# Fitting a nanobody to a polymerase beta nucleotidyltransferase domain

An aspartate sits at the end of a helix, just before the chain turns into a short strand. Around it lies the site studied here, on a polymerase beta nucleotidyltransferase domain-containing protein from Actinomycetota. The binder is a 115-residue nanobody. Every structure and outcome below is computed, with no affinity measurement behind it.

Target sequence: MGEIQTALRRIRTLSEEEFDTICRAHSVRVLTLFGSAVDPATDDPGDLDIGVMFEPGDPHDILGLLEDLVSVLGTERVDLLDAERATETARVRAIADGEGLYESEPMAYAEAAMAADALFMETAEMRRAALASLNP

Starting nanobody: QVQLVESGGGLVQAGGSLRLSCAASGFTFGFNRMYWYRQAPGKEREWVAAISLVTGRTEYADSVKGRFTISRDNAKNTVYLQMNSLKPEDTAVYYCYVQFRGEYWGQGTQVTVSA

Predicted complex (target, then binder):
């Protein structure tokens, strides 16, 4: 079993208390697993892609959260994405297309996923227009 | 307690249609995605379709694109698989599946497509 496969099993078997301890320490509102780790066509992901959104108004302690995740998962191959500061495409991949690992209150994940999807759809016409101007 | 219950399987002639249902219960907050898998005798389980319960975004395996449609009814916590233009190679036990803080599989429903 590879290093990433072991970490994937570990993150999927963490207790609710362990998630609460880590996530509350860094004011995490939503934590997701995304990318190749959740792609049904992929058997051996290269990194463990994790998306995060923080409580409104709180600092984004990416480094502290990453250190705790690396420690608990036993691997440094963790790619932590601050979804609130990502592009709308990356945000929709990390949140709406991901698997929820943690939410600080009921419906936090669903609200974040719907917001990310809505933003992606609202900006789709601009992206199509930009591509069309490059390939007339 | 998480439970997934499939229904709607049966025997149908090639070219026919079936609609499978997967009722989910025991979750305290919404699933992100639900999946259909299938397993034919002597073969490995294979992915068929996926849907986000939040956004409604869908994905399909190439072998079923254009013939199968996955849909949801969030008020009933139920996902459907509408299977049209069925072929003998679609014969399998069909499973619904979710991944959220663990893996949960239904017990499956048999679909048999006769030539």
């Amino acid at each position: 079993m590879g290093e990433i496969q072991t970490a994937l099993r570990r993150i999927r078997t963490l207790s609710e208390e362990e998630f609460d301890t880590i996530c509350r320490a860094h004011s995490v509102r939503v934590l997701t697993l995304f990318g190749s780790a959740v792609d049904p066509a992929t058997d051996d992901p290269g990194d463990l892609d994790i998306g995060v959104m923080f409580e409104p108004g709180d600092p984004h302690d990416i480094l502290g959260l990453l250190e705790d995740l690396v420690s608990v998962l036993g691997t440094e191959r963790v790619d932590l994405l601050d979804a609130e500061r990502a592009t709308e495409t990356a945000r929709v991949r990390a949140i709406a297309d991901g698997e929820g690992l943690y939410e600080s209150e009921p419906m936090a994940y669903a609200e974040a996923a719907m917001a990310a999807d809505a933003l992606f759809m609202e900006t789709a016409e601009m992206r199509r227009a930009a591509l069309a101007s490059l390939n007339p | 307690q998480v439970q997934l219950v499939e229904s709607g399987g049966g025997l149908v002639q090639a070219g026919g249609s079936l609609r499978l249902s997967c009722a989910a219960s025991g979750f305290t907050f919404g699933f992100n995605r639900m999946y259909w898998y299938r397993q034919a005798p002597g073969k490995e389980r294979e992915w068929v379709a996926a849907i986000s319960l939040v956004t409604g975004r869908t994905e399909y395996a190439d072998s079923v694109k254009g013939r199968f449609t996955i849909s949801r009814d969030n008020a009933k916590n139920t996902v459907y698989l509408q299977m049209n233009s069925l072929k003998p190679e679609d014969t399998a036990v069909y499973y619904c599946y979710v991944q959220f803080r663990g893996e949960y599989w239904g017990q499956g429903t048999q679909v048999t497509v006769s030539a």

Numbering runs sequentially along each chain, not by an antibody scheme. Edits are always to the binder, and each variant is compared with the reference, the best design so far.

## 1. F29G, V54R, T55G

The binder's Phe29, in CDR1, rests against target Glu103. In CDR2, Val54 meets target Ala110, Ala113 and Met114, and Thr55 meets target Asp117. Is this variant a stronger or weaker binder than the reference?

Prediction: Weaker. No reliable pose emerges. The glycines remove packing surface and arginine brings charge to a nonpolar helix face, so any of the edits could be responsible.

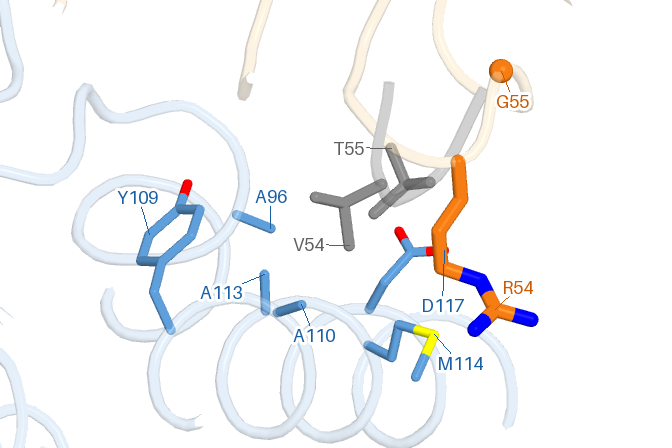
V54R and T55G overlaid on the earlier pose near target Ala110, Ala113, Met114 and Asp117, with old side chains gray, new ones orange and target residues blue. In every panel, a dashed line is a polar contact in that particular model; a bond that most other predictions lack is treated as absent in the text.

## 2. F29L, Y35F, R57K

Binder Phe29 touches target Glu103, Tyr35 in CDR1 lies against target Pro40, and Arg57 in CDR2 forms salt bridges with target Asp97 and Asp117. Would these edits help or hurt the interaction?

Prediction: Hurt. The model cannot place the binder with confidence. Lysine keeps the charge, but may span two carboxylates less well than arginine's broad, forked tip.

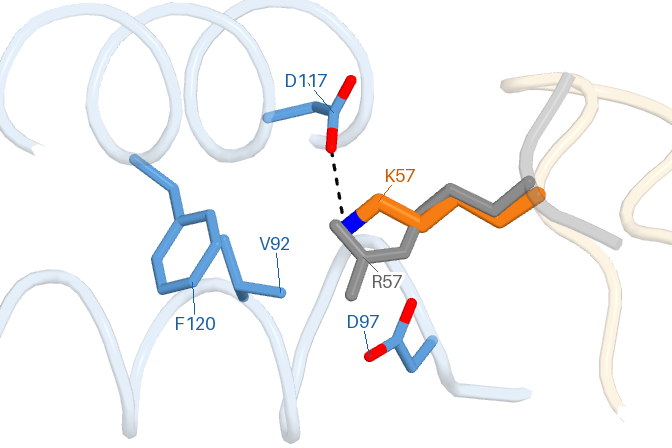
R57K beside target Asp97 and Asp117.

## 3. F29H, R33E, T55S

Binder Phe29 and Thr55 contact target Glu103 and Asp117, respectively, while Arg33 in CDR1 grazes target Val38, Asp97 and Gly98. Do these edits tend to improve or spoil binding?

Prediction: They tend to spoil it. The pose is uncertain. Reversing a charge near target Asp97 is a plausible cause, though the other edits may contribute.

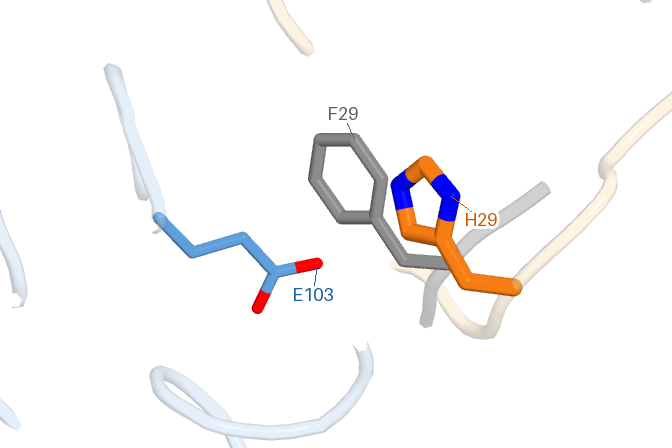
F29H overlaid on the earlier pose beside target Glu103.

## 4. R57W, R101K

Binder Arg57 pairs with target Asp97 and Asp117, and Arg101 in CDR3 pairs with target Glu16. Does the variant bind more strongly or more weakly?

Prediction: More weakly. No dependable pose is found. Tryptophan cannot form salt bridges, and the shorter lysine may reach its partner less easily.

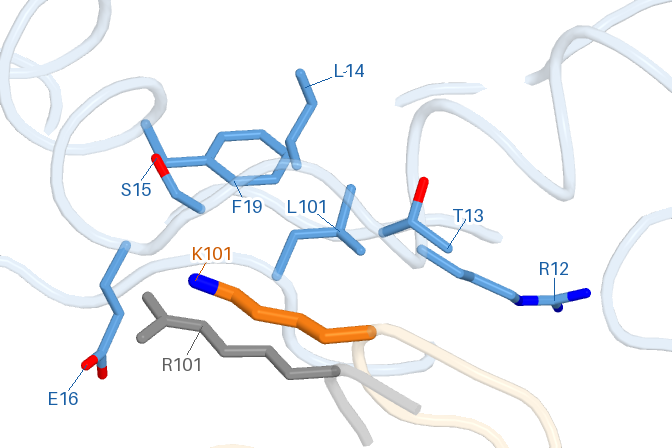
R101K near target Glu16, Phe19 and Leu101.

## 5. S52I, V54I

In CDR2, Ser52 only brushes target Ala96, while Val54 sits on target Ala110, Ala113 and Met114. Would two isoleucines help or hurt?

Prediction: Help, and this variant becomes the reference. Ile52 packs against target Asp97, and Ile54 covers target Tyr109, Ala110 and Ala113. Elsewhere, binder Gly30 gains a backbone hydrogen bond with target Gly100, and Arg33 packs on target Val38 and bonds to its backbone. The added nonpolar bulk probably seats CDR2 more snugly, though neither edit is tested alone.

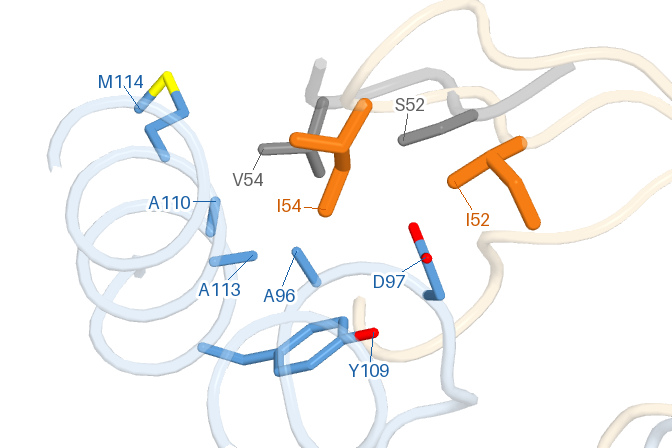
S52I and V54I against target Asp97, Tyr109, Ala110 and Ala113.

## 6. R57F, R101K

Binder Arg57 bridges target Asp97 and Asp117, and Arg101 now hydrogen-bonds to the backbone of target Leu14 and Leu101. Do these edits improve or spoil binding?

Prediction: They spoil it badly. The binder has no convincing placement. Phenylalanine offers the aspartates no countercharge, and lysine has fewer hydrogen-bond donors than arginine.

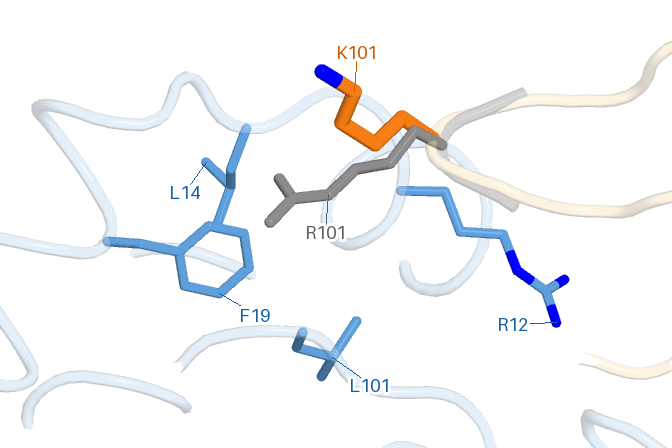
R101K overlaid on the earlier pose near target Leu14 and Leu101.

## 7. F29Y, F100L

Binder Phe29 lies along the target strand from Gly100 to Glu103. Phe100, in CDR3, skims target Glu99 and Gly100. Is the variant stronger or weaker than the reference?

Prediction: Neither, about on par, so the reference stays. Tyr29 leaves the strand and only grazes target Glu16, Leu100 remains peripheral, and binder Gly30 loses its backbone bond. The contacts do not explain why these losses cost so little.

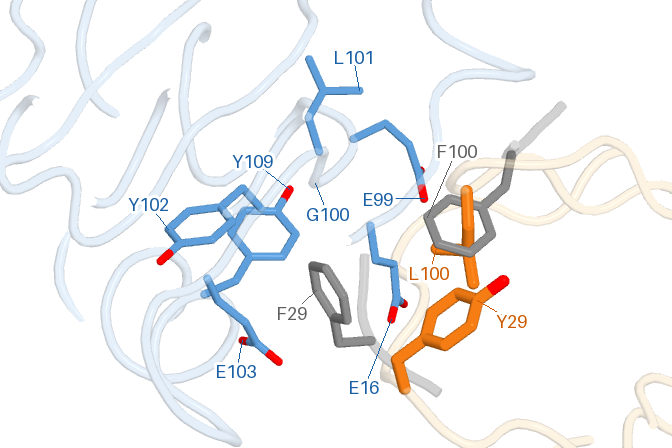
F29Y and F100L with target Glu16 and the Glu99 to Glu103 strand.

## 8. F29L, G30V, R33N

In CDR1, Phe29 covers the target strand, Gly30 bonds to target Gly100, and Arg33 bonds to the backbone of target Val38 and Asp97. Would these edits help or hurt?

Prediction: Hurt, by a wide margin. No trustworthy pose remains. Asparagine is probably too short to replace arginine's bonds, and valine's branching may strain the loop.

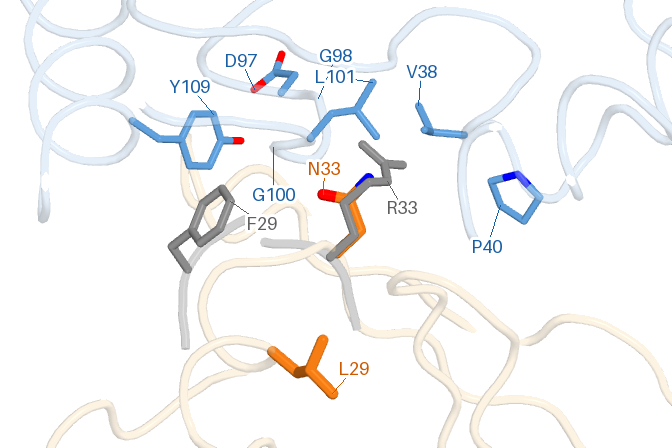
R33N and F29L overlaid on the earlier pose near target Val38, Asp97 and Leu101.

## 9. G30Q, I52F, R101M

Binder Gly30 bonds to target Gly100, Ile52 rests on target Asp97, and Arg101 bonds to the backbone of target Leu14 and Leu101. Does binding tend to improve or suffer?

Prediction: It suffers greatly. The docking is unresolved. Methionine's side chain cannot donate arginine's hydrogen bonds, and a ring at 52 may crowd CDR2.

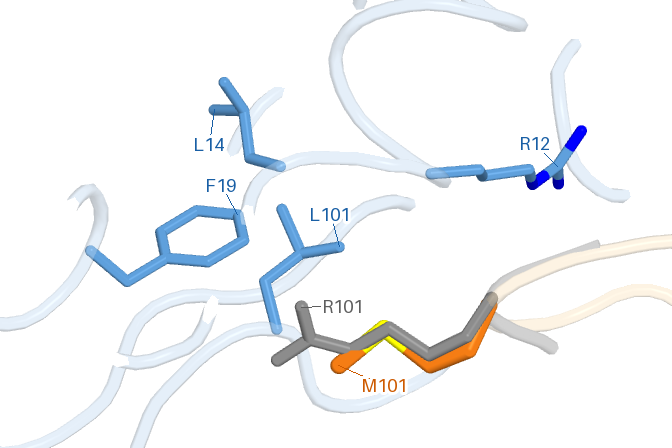
R101M overlaid on the earlier pose near target Leu14, Phe19 and Leu101.

## 10. F29Y, G30L, F31L

Binder Phe29 covers target Gly100 to Glu103, Gly30 bonds to target Gly100, and Phe31 has no lasting contact. Is this CDR1 variant a stronger or weaker binder?

Prediction: Stronger, making it the new reference. Leu30 takes over the strand and also reaches target Tyr109, while Tyr29 moves onto target Met107. Leu31 still makes no steady contact. F29Y brings no gain in variant 7, so Leu30's packing is the likeliest explanation, although it is not isolated.

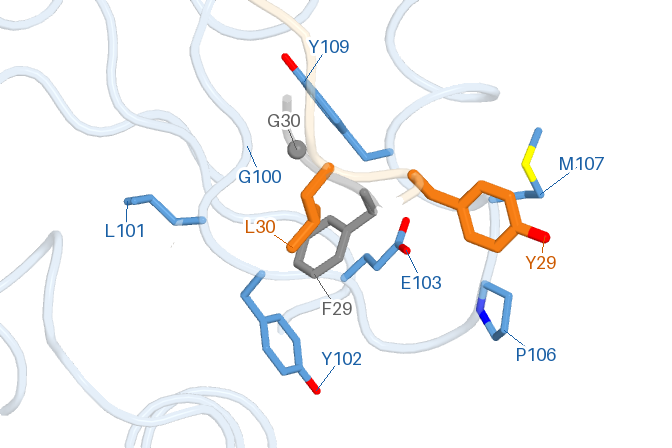
G30L and F29Y beside target Gly100 to Glu103, Met107 and Tyr109.

## 11. I52Y, T55H

In CDR2, Ile52 touches target Asp97 and Thr55 touches target Asp117. Would two aromatic rings help or hurt?

Prediction: Hurt considerably. Tyr52 still meets target Asp97. His55 packs on target Ala96 and Asp117 and hydrogen-bonds to Asp97 and the Ala96 backbone, while binder Arg33 loses its packing on target Gly98. The contacts hardly explain so large a drop; the rings may crowd their neighbours.

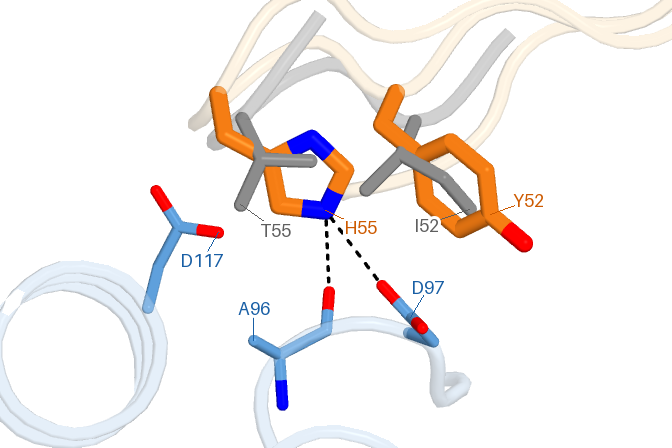
T55H and I52Y around target Ala96, Asp97 and Asp117.

## 12. L30H, N32D

Binder Leu30 packs on the target strand and Tyr109. Asn32, also in CDR1, hydrogen-bonds to target Tyr109 and the backbone of Ala96 and Gly98. Do these edits improve or spoil binding?

Prediction: They spoil it severely. No pose is credible. Aspartate cannot donate to backbone carbonyls as asparagine can, and histidine is a polar substitute for leucine.

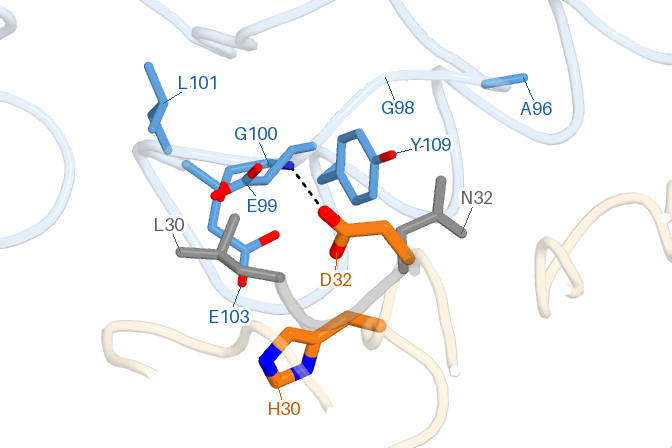
N32D and L30H near target Ala96, Gly98, Leu101 and Tyr109.

## 13. R57P, F100W, R101K

Binder Arg57 pairs with target Asp97 and Asp117, and Phe100 skims target Glu99 and Gly100. Arg101 packs on target Glu16 and Phe19 and bonds to the Leu101 backbone. Is the variant stronger or weaker?

Prediction: Weaker. Pro57 only grazes target Asp97, Lys101 only grazes target Arg12 and Leu101, and Trp100 stays marginal. Losing the arginines' contacts probably accounts for the decline.

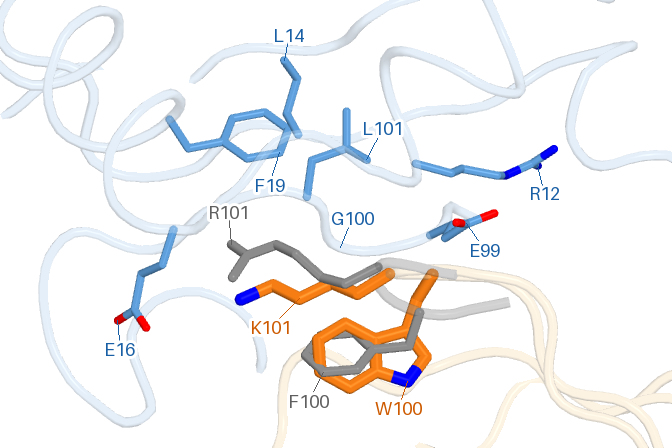
R101K and F100W near target Arg12, Glu16, Phe19, Glu99 and Leu101.

## 14. Y29F, Q99Y

Binder Tyr29 rests on target Met107. Gln99, in CDR3, packs against target Arg12 and hydrogen-bonds to it. Would these edits help or hurt?

Prediction: Hurt a great deal. The binder's position becomes uncertain. Earlier references accommodate Phe29, so suspicion falls more on tyrosine's bulk beside target Arg12.

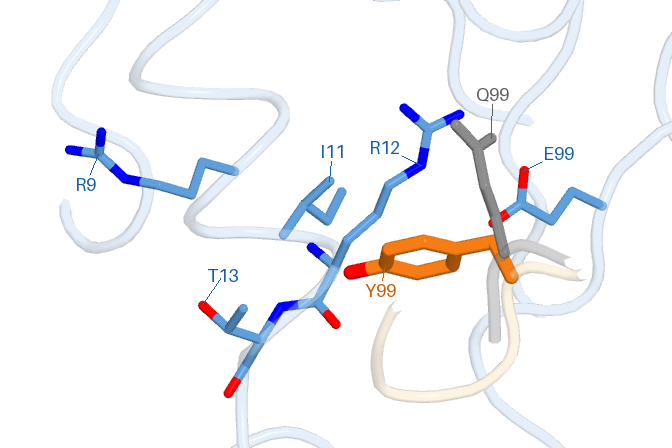
Q99Y overlaid on the earlier pose near target Arg12 and Glu99.

## 15. Y29D, E59D

Binder Tyr29 contacts target Met107, and Glu59 in CDR2 lies near the like charge of target Asp39. Do two aspartates tend to improve or spoil binding?

Prediction: They tend to improve it, and both are carried forward. Asp29 keeps the packing on target Met107 and adds a hydrogen bond to its backbone, despite nearing target Glu103. The shorter Asp59 has no steady target contact. The new bond, the relieved repulsion or both may explain the gain.

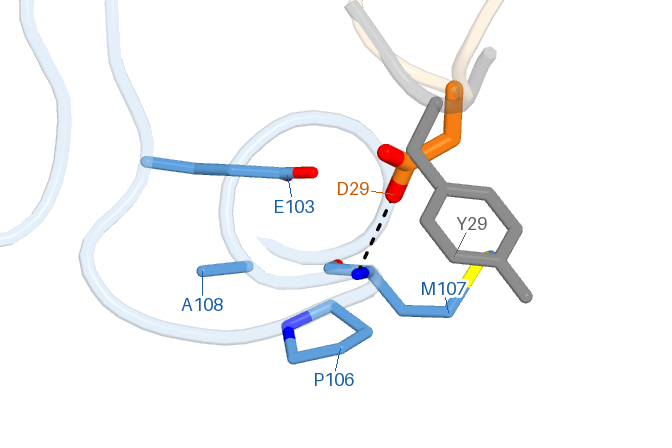
Y29D beside target Glu103, Pro106 and Met107.

## 16. T55E, R101K, G102E

Binder Thr55 touches target Asp117. Arg101 engages target Glu16, Phe19 and the Leu101 backbone, and Gly102 in CDR3 shares a backbone hydrogen bond with target Arg12. Is this variant stronger or weaker?

Prediction: Far weaker. The model settles on no clear pose. Glu55 would face a like charge, Lys101 may lose arginine's reach, and a side chain at 102 may disturb the backbone bond.

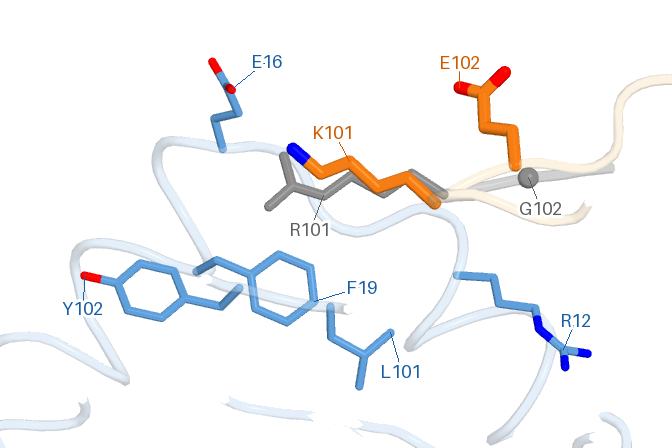
R101K and G102E overlaid on the earlier pose near target Arg12, Glu16 and Phe19.

## 17. Q99I, F100Y

Binder Gln99 hydrogen-bonds to target Arg12, while Phe100 just brushes target Glu99. Would these CDR3 edits help or hurt?

Prediction: Hurt sharply. No reliable pose is found. Isoleucine lacks glutamine's amide; together with variant 14, this suggests that target Arg12 suits a slim, polar partner.

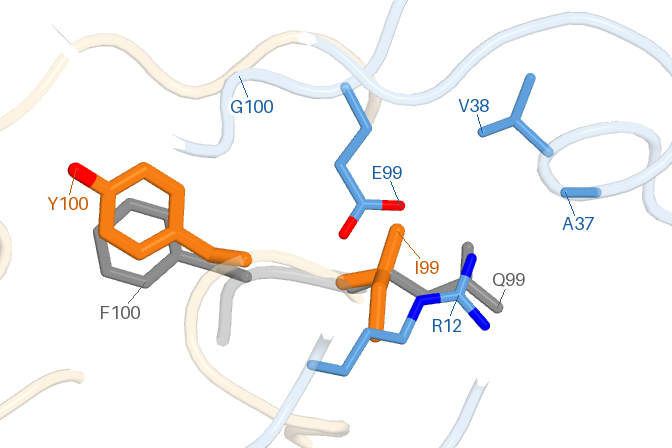
Q99I and F100Y overlaid on the earlier pose near target Arg12 and Glu99.

## 18. D29F, L30G, I54V

These edits restore starting residues. Binder Asp29 bonds to target Met107, Leu30 covers the target strand and Tyr109, and Ile54 meets target Tyr109, Ala110 and Ala113. Does binding improve or suffer?

Prediction: It suffers heavily. Phe29 returns to target Leu101, Tyr102 and Glu103, Gly30 scarcely touches target Gly100, and Val54 shifts to target Ala113 and Met114. Binder Phe100 gains packing on target Gly100. That apparently cannot offset losing the Met107 bond and the aliphatic packing on Tyr109.

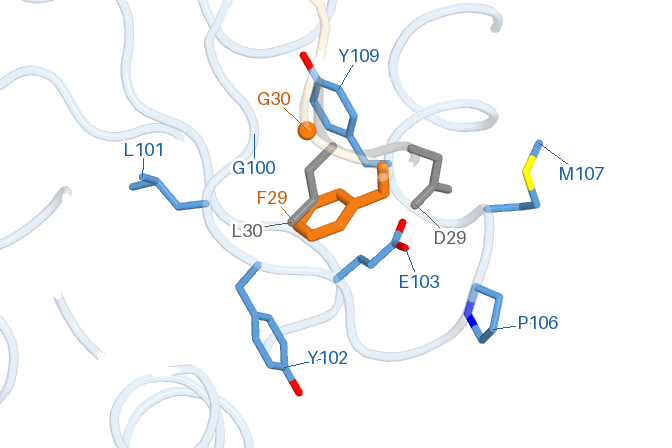
D29F and L30G beside target Gly100 to Glu103, Met107 and Tyr109.

## The resulting design

Variant 15 is the best overall, carrying F29D, G30L, F31L, S52I, V54I and E59D relative to the start. It is predicted to bind far better than the starting nanobody, with moderate confidence in the modelled interface.

Final sequence: QVQLVESGGGLVQAGGSLRLSCAASGFTDLLNRMYWYRQAPGKEREWVAAIILITGRTDYADSVKGRFTISRDNAKNTVYLQMNSLKPEDTAVYYCYVQFRGEYWGQGTQVTVSA

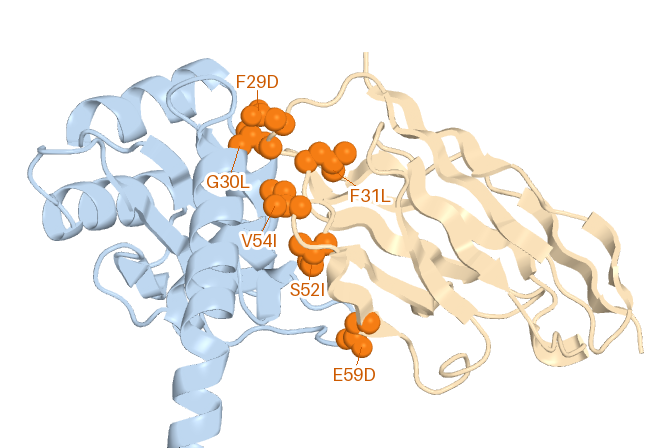
The final complex, with the target pale blue, the binder pale orange and side chains that differ from the start as orange spheres.

## What this target wants

The predictions favor aliphatic packing around target Tyr109, with binder Leu30 along the neighbouring strand and Ile54 on the alanine-rich helix face. Binder Ile52 sits against target Asp97, and Asp29 bonds to the backbone of target Met107.

They also favor keeping the polar anchors. Binder Arg57 bridges target Asp97 and Asp117, and Arg101 engages target Glu16, Phe19 and Leu101. Asn32 and Arg33 hydrogen-bond to the target backbone, while Gln99 and Gly102 hold target Arg12. Binder Thr55 stays small beside target Asp117, and Tyr35 and framework Trp47 cover target Pro40.

The modelled outcomes argue against lysine in place of Arg57 or Arg101, rings at 52, 55, 57 or 99, and acidic side chains at 32, 33 or 55. Every variant combines edits, so these preferences are inferences from groups of changes.